A binder for this site must cover exposed hydrophobic side chains while accommodating the charges and backbone polar groups around them. The target is an AraC family transcriptional regulator from Bacillota, possibly a single domain of it, and the binder is a nanobody. All structures and binding outcomes here are computed rather than measured.

Target sequence: MLRCFKNITGQSPFEYLKNYRLRNTAYMIKNTSDSINAICGLCGFDDHSYFSKAFKEAYGCSPRDFRK

Starting nanobody: QVQLQESGGGLVQAGGSLRLSCAASERTFSIILMGWFRQGPGKEREFAAAINDTGDFIYYADSVKGRFTISRDNDKNTVYLQMNSLKPDDTAVYYCAAESPVRLSGSNEESVFGYWGQGTQVTVSS

Here is the predicted structure of the unmutated complex.
Amino acid sequence: MLRCFKNITGQSPFEYLKNYRLRNTAYMIKNTSDSINAICGLCGFDDHSYFSKAFKEAYGCSPRDFRK
Amino acid sequence: QVQLQESGGGLVQAGGSLRLSCAASERTFSIILMGWFRQGPGKEREFAAAINDTGDFIYYADSVKGRFTISRDNDKNTVYLQMNSLKPDDTAVYYCAAESPVRLSGSNEESVFGYWGQGTQVTVSS
Repeated sequence: MLRCFKNITGQSPFEYLKNYRLRNTAYMIKNTSDSINAICGLCGFDDHSYFSKAFKEAYGCSPRDFRK
Repeated sequence: QVQLQESGGGLVQAGGSLRLSCAASERTFSIILMGWFRQGPGKEREFAAAINDTGDFIYYADSVKGRFTISRDNDKNTVYLQMNSLKPDDTAVYYCAAESPVRLSGSNEESVFGYWGQGTQVTVSS
């Protein structure tokens, strides 16, 4: 039941935009040489700690490891 | 900057229907989220509906689910709100809104909508 609640909140306009921006960061990490911090800011995340946590939840690894 | 212009408001009897339109001043294909908000007399502005650029993400406030339908035509740079089974409580100024650059952080989940139209009045009478 809590998982269904999570999905509902994950589909709010805020959650949708967050996941959309995370996909943009993943693309830039794989396809550019920009630093992780630069990518974070360019894609609309102001808090690197929040970004890293959100990215890891979505992709299963840190942004830095994703680039490897 | 995006300028948004709503149209289609007016007076309608309870149970009736209206279709609102929101034309953007320039191409909106780079704007992911667009939506509708409303502000009734003496009330705070509240969210009604949102849609993404492809139409495969749509989100409604509980108060309008099943009665309102949001749609988007990117070729015309226009977002629509079809309002059916209207009630007097739906009386409000309806605002079109679009995503703007907003910084995401873990401590603040503020609205991601930063571009706004002037609003169009919808009045539902008994």

Numbering runs sequentially along each chain, without an antibody scheme. The target's helices present Pro13, Phe14, Tyr16 and Leu17, flanked by Lys18 and Arg21. The nanobody's CDR1 and CDR2 lie around Pro13 and Tyr16, while CDR3 reaches across Phe14 and Leu17 to the target loop from Gly44 to Asp46. All mutations are in the nanobody. Each design is made from and compared with the parent, the best design so far, and is carried forward only if it is predicted to improve on it.

Is F57E/L104V, in CDR2 and CDR3, beneficial, detrimental or neutral?

Prediction: Detrimental. In the parent, Phe57 rests on the target's Gln11, Pro13 and Tyr16. Leu104 lies against target Phe14, Lys18 and Phe45, and its backbone hydrogen-bonds to that of Gly44 and Asp46. The mutant has no reliable pose. Glutamate puts charge on a largely nonpolar patch and valine shortens a packing side chain, so either could be responsible.

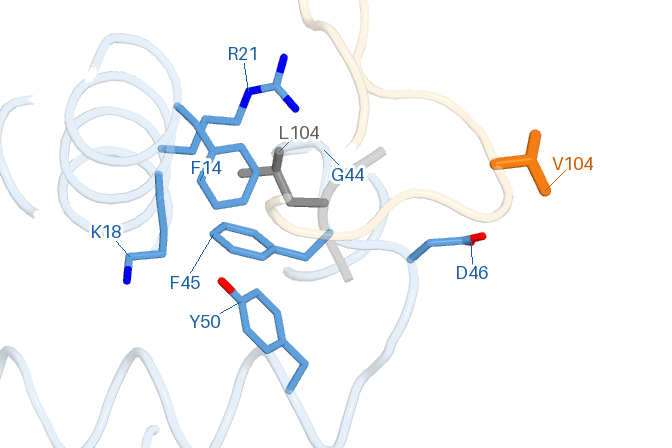
L104V near target Phe14, Lys18 and Phe45, with the old side chain gray, the new one orange and the target's residues blue. Here and below, any dashes link polar atoms that lie close in one sampled model; only those that persist from model to model count as bonds in the text.

Does D56L/L104H/E110Y, in CDR2 and CDR3, favour or disfavour binding?

Prediction: It disfavours binding. Asp56 and Glu110 only graze the target's Tyr16 and Phe14, respectively, so Leu104 has the most to lose. Polar histidine may suit its hydrophobic surroundings poorly, but the mutant cannot be placed with confidence and the three effects cannot be separated.

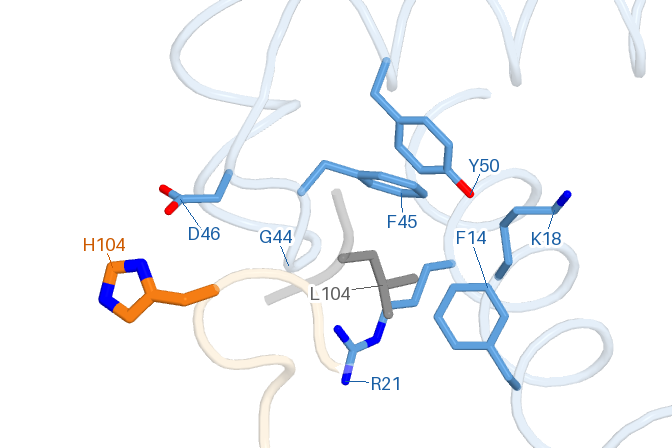
L104H beside target Phe14, Lys18 and Phe45.

Characterise the effect of A50T/L104D, in CDR2 and CDR3.

Prediction: Unfavourable; binding suffers. Ala50 sits at the edge of the target's Pro13. Aspartate at 104 would bring a charge against target Phe14 and Phe45, plausibly at a high cost in lost hydration, though no dependable pose emerges to confirm this.

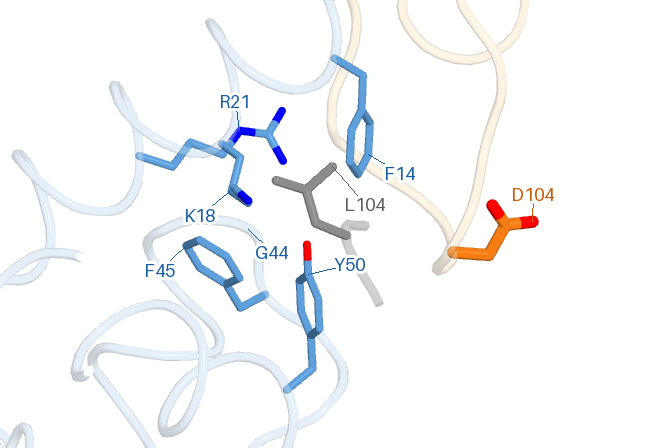
L104D among target Phe14, Lys18 and Phe45.

Is the F57Y/V112F design, altered in CDR2 and CDR3, a better binder than the parent?

Prediction: Yes, it is the better binder. Tyr57 keeps phenylalanine's packing and adds hydrogen bonding to the target backbone at Gln11 and Ser12. Val112 touches target Phe14 and Leu17, whereas the larger Phe112 also reaches Pro13. Leu104 gains contact with target Leu17 too. Both mutations plausibly help, and this design becomes the parent.

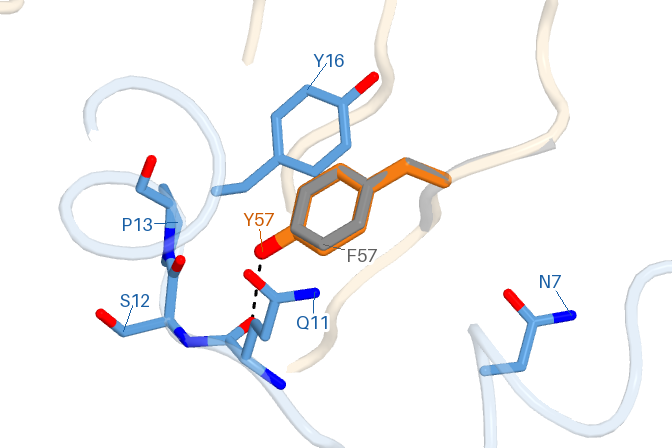
F57Y beside target Gln11, Ser12, Pro13 and Tyr16.

Choose one label for E99D/E109P in CDR3: beneficial, detrimental or neutral.

Prediction: Detrimental. Asp99 preserves glutamate's salt bridge to the target's Arg21 and its packing on Leu17. Pro109, however, loses the contact Glu109 makes with target Phe14. Elsewhere, the binder's Ile32 and Leu33 gain target Leu17, while Ala50 and Tyr57 lose target Pro13. Proline may reshape CDR3, though the shorter acid could also shift the fit.

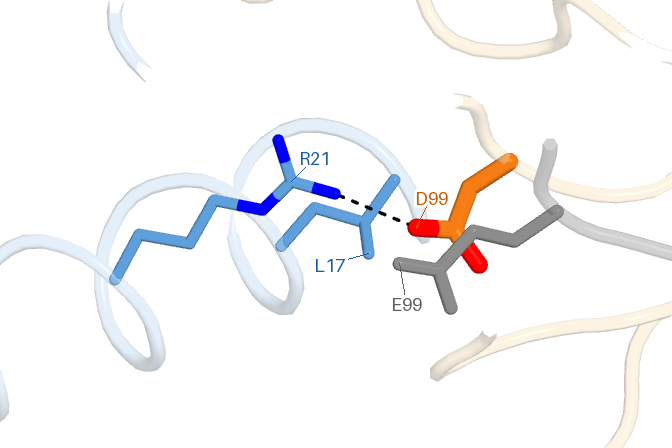
E99D with target Leu17 and Arg21.

Comment on whether V102L/L104F in CDR3 favours or disfavours binding.

Prediction: It disfavours binding. Leu102 retains valine's backbone hydrogen bond to the target's Arg21, and Phe104 touches the same target residues as leucine. The binder's Arg103 loses packing on target Phe45 but gains a salt bridge to Asp46 and a hydrogen bond to the backbone of Gly41. These contacts do not explain the decline.

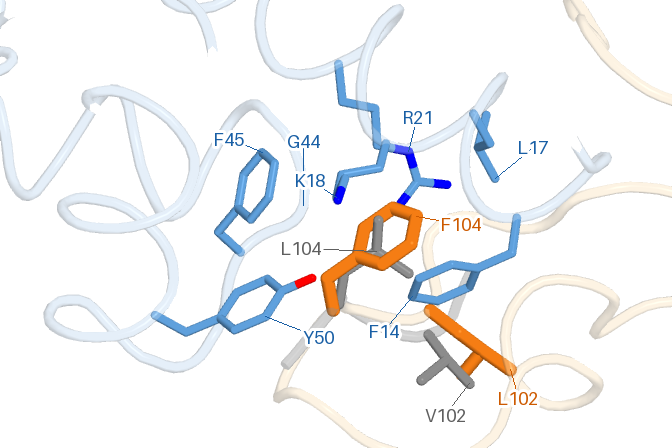
V102L/L104F with target Phe14, Leu17, Arg21 and Phe45.

What effect does S105G/E109P, in CDR3, have on binding?

Prediction: Unfavourable; binding suffers, and the pose becomes uncertain. In the parent, Ser105 merely brushes the target's Phe14 and Tyr50, and Glu109 leans on Phe14. Glycine loosens a backbone and proline restricts it, so either may disturb the loop. Both designs containing Pro109 fare worse, although neither tests it alone.

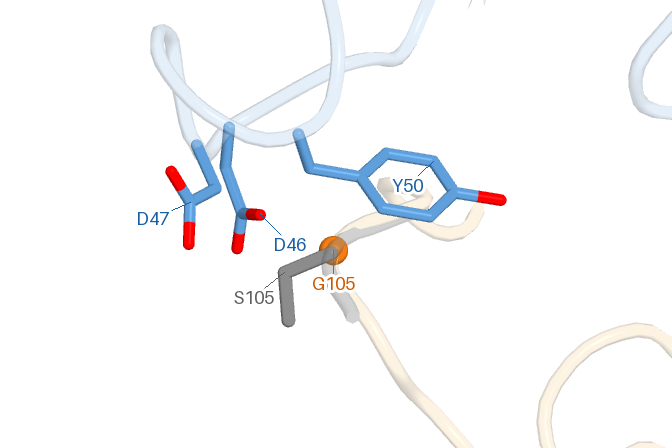
S105G near target Asp46, Asp47 and Tyr50.

With a mutation in each CDR, does L33K/Y57K/F112Y bind better than the parent?

Prediction: No, it is a far poorer binder. Leu33, Tyr57 and Phe112 all converge on the target's Pro13, with the first two also covering Tyr16. The mutant introduces lysine charges and a hydroxyl into this cluster and has no credible pose. Burying such groups without partners is probably costly.

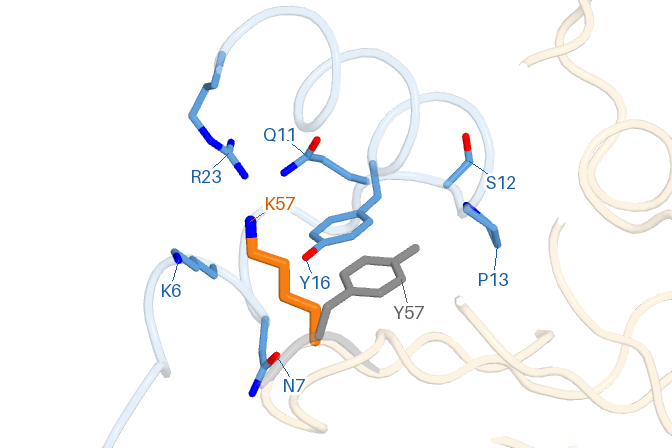
Y57K near target Gln11, Ser12, Pro13 and Tyr16.

Is L33N/F112K, in CDR1 and CDR3, beneficial, detrimental or neutral?

Prediction: Strongly detrimental. Between them, Leu33 and Phe112 cover the target's Pro13, Phe14, Tyr16 and Leu17. With an amide and a charged amine in their place, no convincing complex forms in the model. Tyr57 is intact this time, which suggests that it cannot make up for polar substitutions at these two positions.

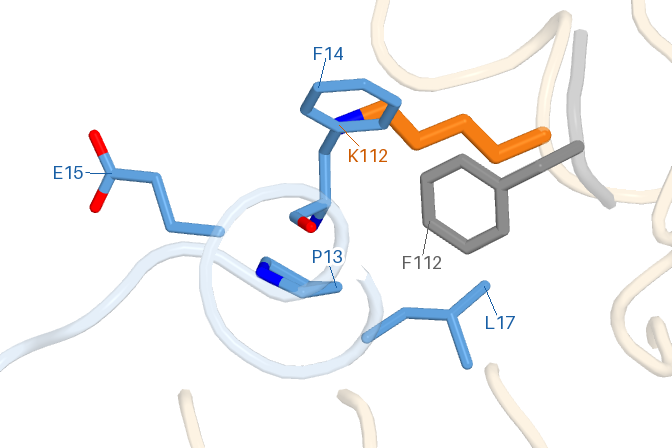
F112K facing target Pro13, Phe14 and Leu17.

Does S100D/R103K/L104F, all within CDR3, favour or disfavour binding?

Prediction: It favours binding, and becomes the parent. Ser100 scarcely meets the target's Arg21, whereas Asp100 and Lys103 both make backbone hydrogen bonds to it, while Val102 loses its own. Lys103 keeps arginine's packing on target Asp46 but gives up Gly41, Gly44 and Phe45. Phe104 exchanges contact with target Arg21 for Tyr50 and adds a hydrogen bond to Asp46.

Asp100 may also complement Arg21 electrostatically, although no salt bridge appears. Since L104F fares worse when paired with V102L on the earlier parent, its value may depend on its neighbours.

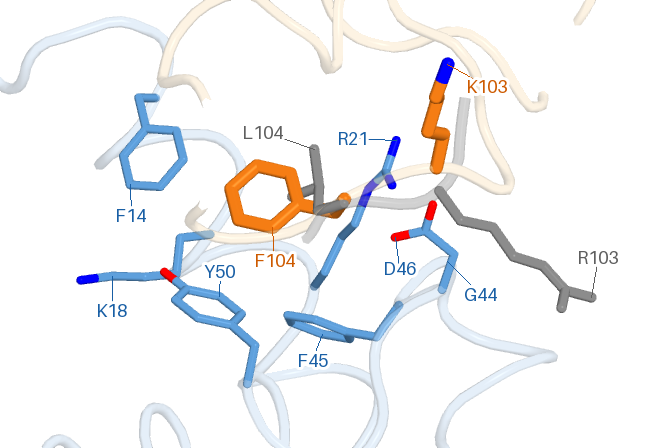
R103K/L104F with target Phe14, Arg21, Phe45, Asp46 and Tyr50.

Characterise the effect of Y59F/V102L, in CDR2 and CDR3.

Prediction: Favourable; binding improves, and this design is the new parent. Phe59 covers the target's Gln11, Ser12 and Pro13 just as tyrosine does. Leu102, like valine, only skims target Arg21, Gly44 and Asp46, and now Gly41 too. Shedding a hydroxyl with no target partner may ease burial, but the contacts give no clear explanation.

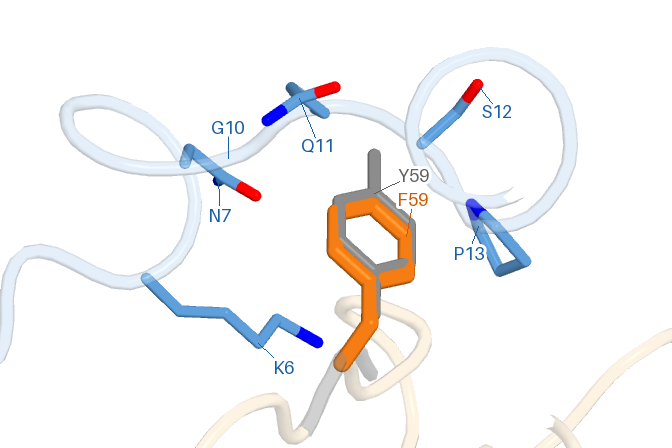
Y59F beside target Gln11, Ser12 and Pro13.

Is the Y57F/F104L design, altered in CDR2 and CDR3, a better binder than the parent?

Prediction: No, it is much poorer. Phe57 still packs on the target's Pro13 and Tyr16 and picks up Gln11, but loses the hydrogen bonding to the Gln11 and Ser12 backbone. Leu104 keeps its backbone bonds yet trades target Tyr50 for Arg21. The smaller side chain may fill this site less well, although the missing hydroxyl could contribute.

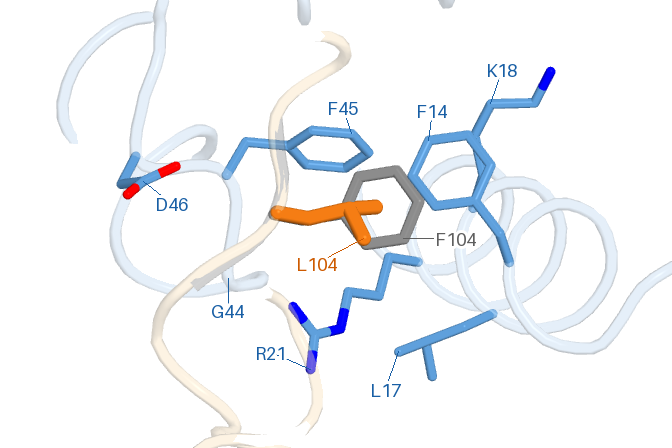
F104L among target Phe14, Leu17, Arg21 and Phe45.

Choose one label for K103R/F112L in CDR3: beneficial, detrimental or neutral.

Prediction: Strongly detrimental. Arg103 keeps lysine's backbone bond to the target's Arg21 and adds a salt bridge to Asp46, while Leu112 still touches Pro13, Phe14 and Leu17. However, Phe104 loses its backbone-to-backbone bond with target Asp46, and Glu109 moves from target Phe14 to Pro13. CDR3 seems to settle differently, and the new salt bridge does not compensate.

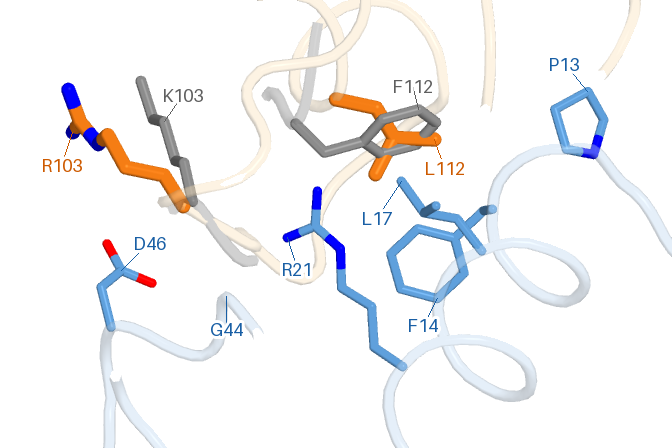
K103R/F112L with target Pro13, Phe14, Leu17, Arg21 and Asp46.

Comment on whether I58R/K103Y/G106S, in CDR2 and CDR3, favours or disfavours binding.

Prediction: It strongly disfavours binding, leaving no trustworthy pose. In the parent, Ile58 is at the fringe of the target's Lys6, Lys103 bonds to Arg21, and Gly106 lightly touches Phe14 and Tyr50. Arginine could repel Lys6, tyrosine could crowd the loop, or serine could prevent a turn that needs glycine. The result cannot distinguish these.

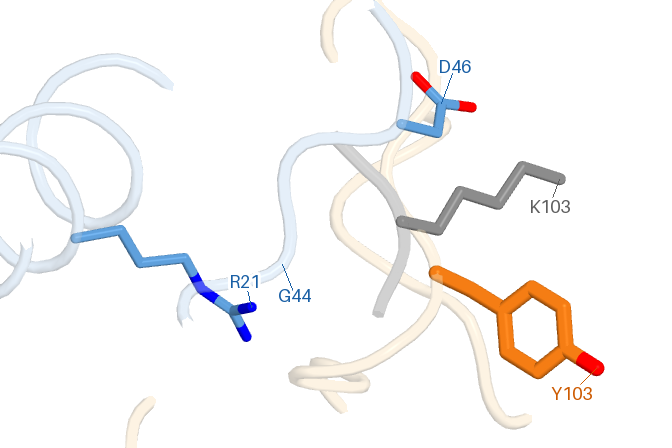
K103Y near target Arg21, Gly44 and Asp46.

How does F59Y/K103R/F112L, in CDR2 and CDR3, affect binding?

Prediction: Very unfavourably. Tyr59 matches phenylalanine's contacts. Arg103 keeps the backbone bond to the target's Arg21 but forms no salt bridge, and Leu112 no longer reaches target Leu17. Phe104 again loses its backbone-to-backbone bond with target Asp46, and Glu109 again leaves Phe14. The repetition implicates K103R/F112L without separating the two, though leucine may be too small to support the loop as phenylalanine does.

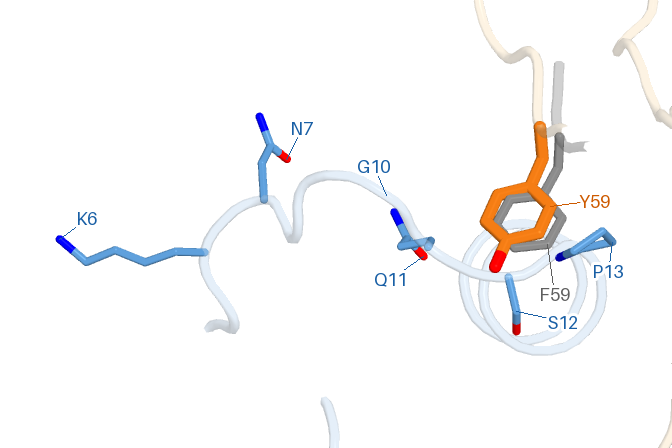
F59Y next to target Gln11, Ser12 and Pro13.

Does A50V/K103P/G106S, in CDR2 and CDR3, bind better than the parent?

Prediction: No, it is far poorer, and its placement is unreliable. Ala50 now sits against the target's Pro13, where valine may be too bulky. Proline replaces the lysine whose backbone bonds to target Arg21 and constrains the chain immediately before Phe104. G106S also recurs, so any of the three may be responsible.

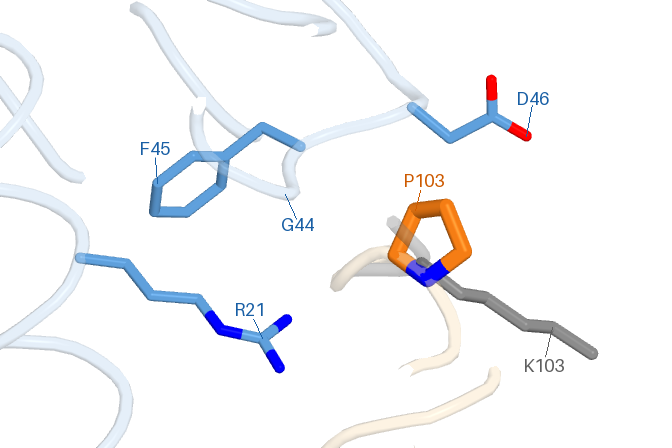
K103P near target Arg21, Gly44, Phe45 and Asp46.

Is Y57F/F59Y, within CDR2, beneficial, detrimental or neutral?

Prediction: Neutral, so the parent stays. Phe57 loses the hydrogen bonding to the target's Gln11 and Ser12 but covers Gln11, Pro13 and Tyr16, while Tyr59 packs as phenylalanine does. Unless the two effects cancel, the rings matter more than the placement of the hydroxyl. That also points to F104L as the likelier cause of the large drop with Y57F/F104L.

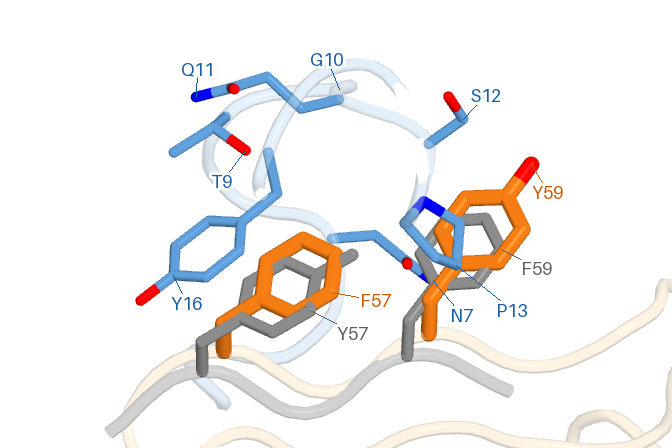
Y57F/F59Y with target Gln11, Ser12, Pro13 and Tyr16.

The best design overall carries F57Y/Y59F/S100D/V102L/R103K/L104F/V112F. It is predicted to bind far better than the starting nanobody, with moderate confidence in the modelled interface.

Final nanobody: QVQLQESGGGLVQAGGSLRLSCAASERTFSIILMGWFRQGPGKEREFAAAINDTGDYIFYADSVKGRFTISRDNDKNTVYLQMNSLKPDDTAVYYCAAEDPLKFSGSNEESFFGYWGQGTQVTVSS

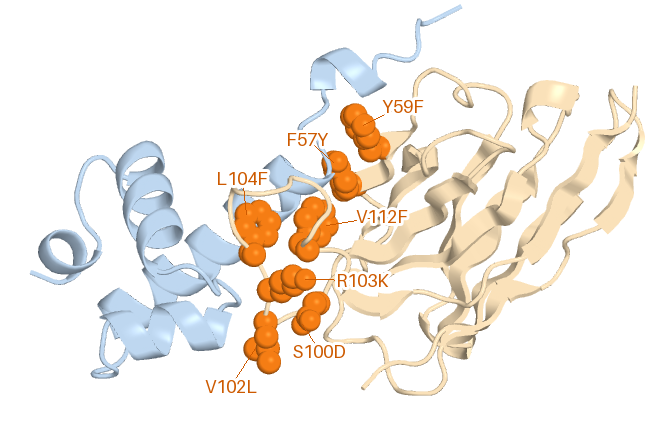
The final complex, with the target pale blue, the binder pale orange and side chains that differ from the start as orange spheres.

Because every design changes several residues, the preferences of single positions are inferences. The predictions favour hydrophobic cover for the target's Pro13, Phe14, Tyr16 and Leu17, supplied by the binder's Leu33, aromatic rings at 57 and 59, and Phe112. At binder position 104 they favour a large nonpolar side chain against target Phe14 and Phe45, with backbone bonds to Gly44 and Asp46. Phenylalanine, which can reach target Tyr50, does best there when accompanied by Asp100 and Lys103.

At the polar edge, the favoured arrangement meets target Arg21 with a salt bridge from the binder's Glu99 and backbone bonds from Asp100 and Lys103. The predictions argue against charged or small polar residues at binder positions 33, 57, 104 and 112, proline at 103 or 109, replacing Gly106, and combining Arg103 with Leu112. They favour keeping the hydrophobic packing and CDR3's backbone bonds intact over adding a salt bridge to target Asp46.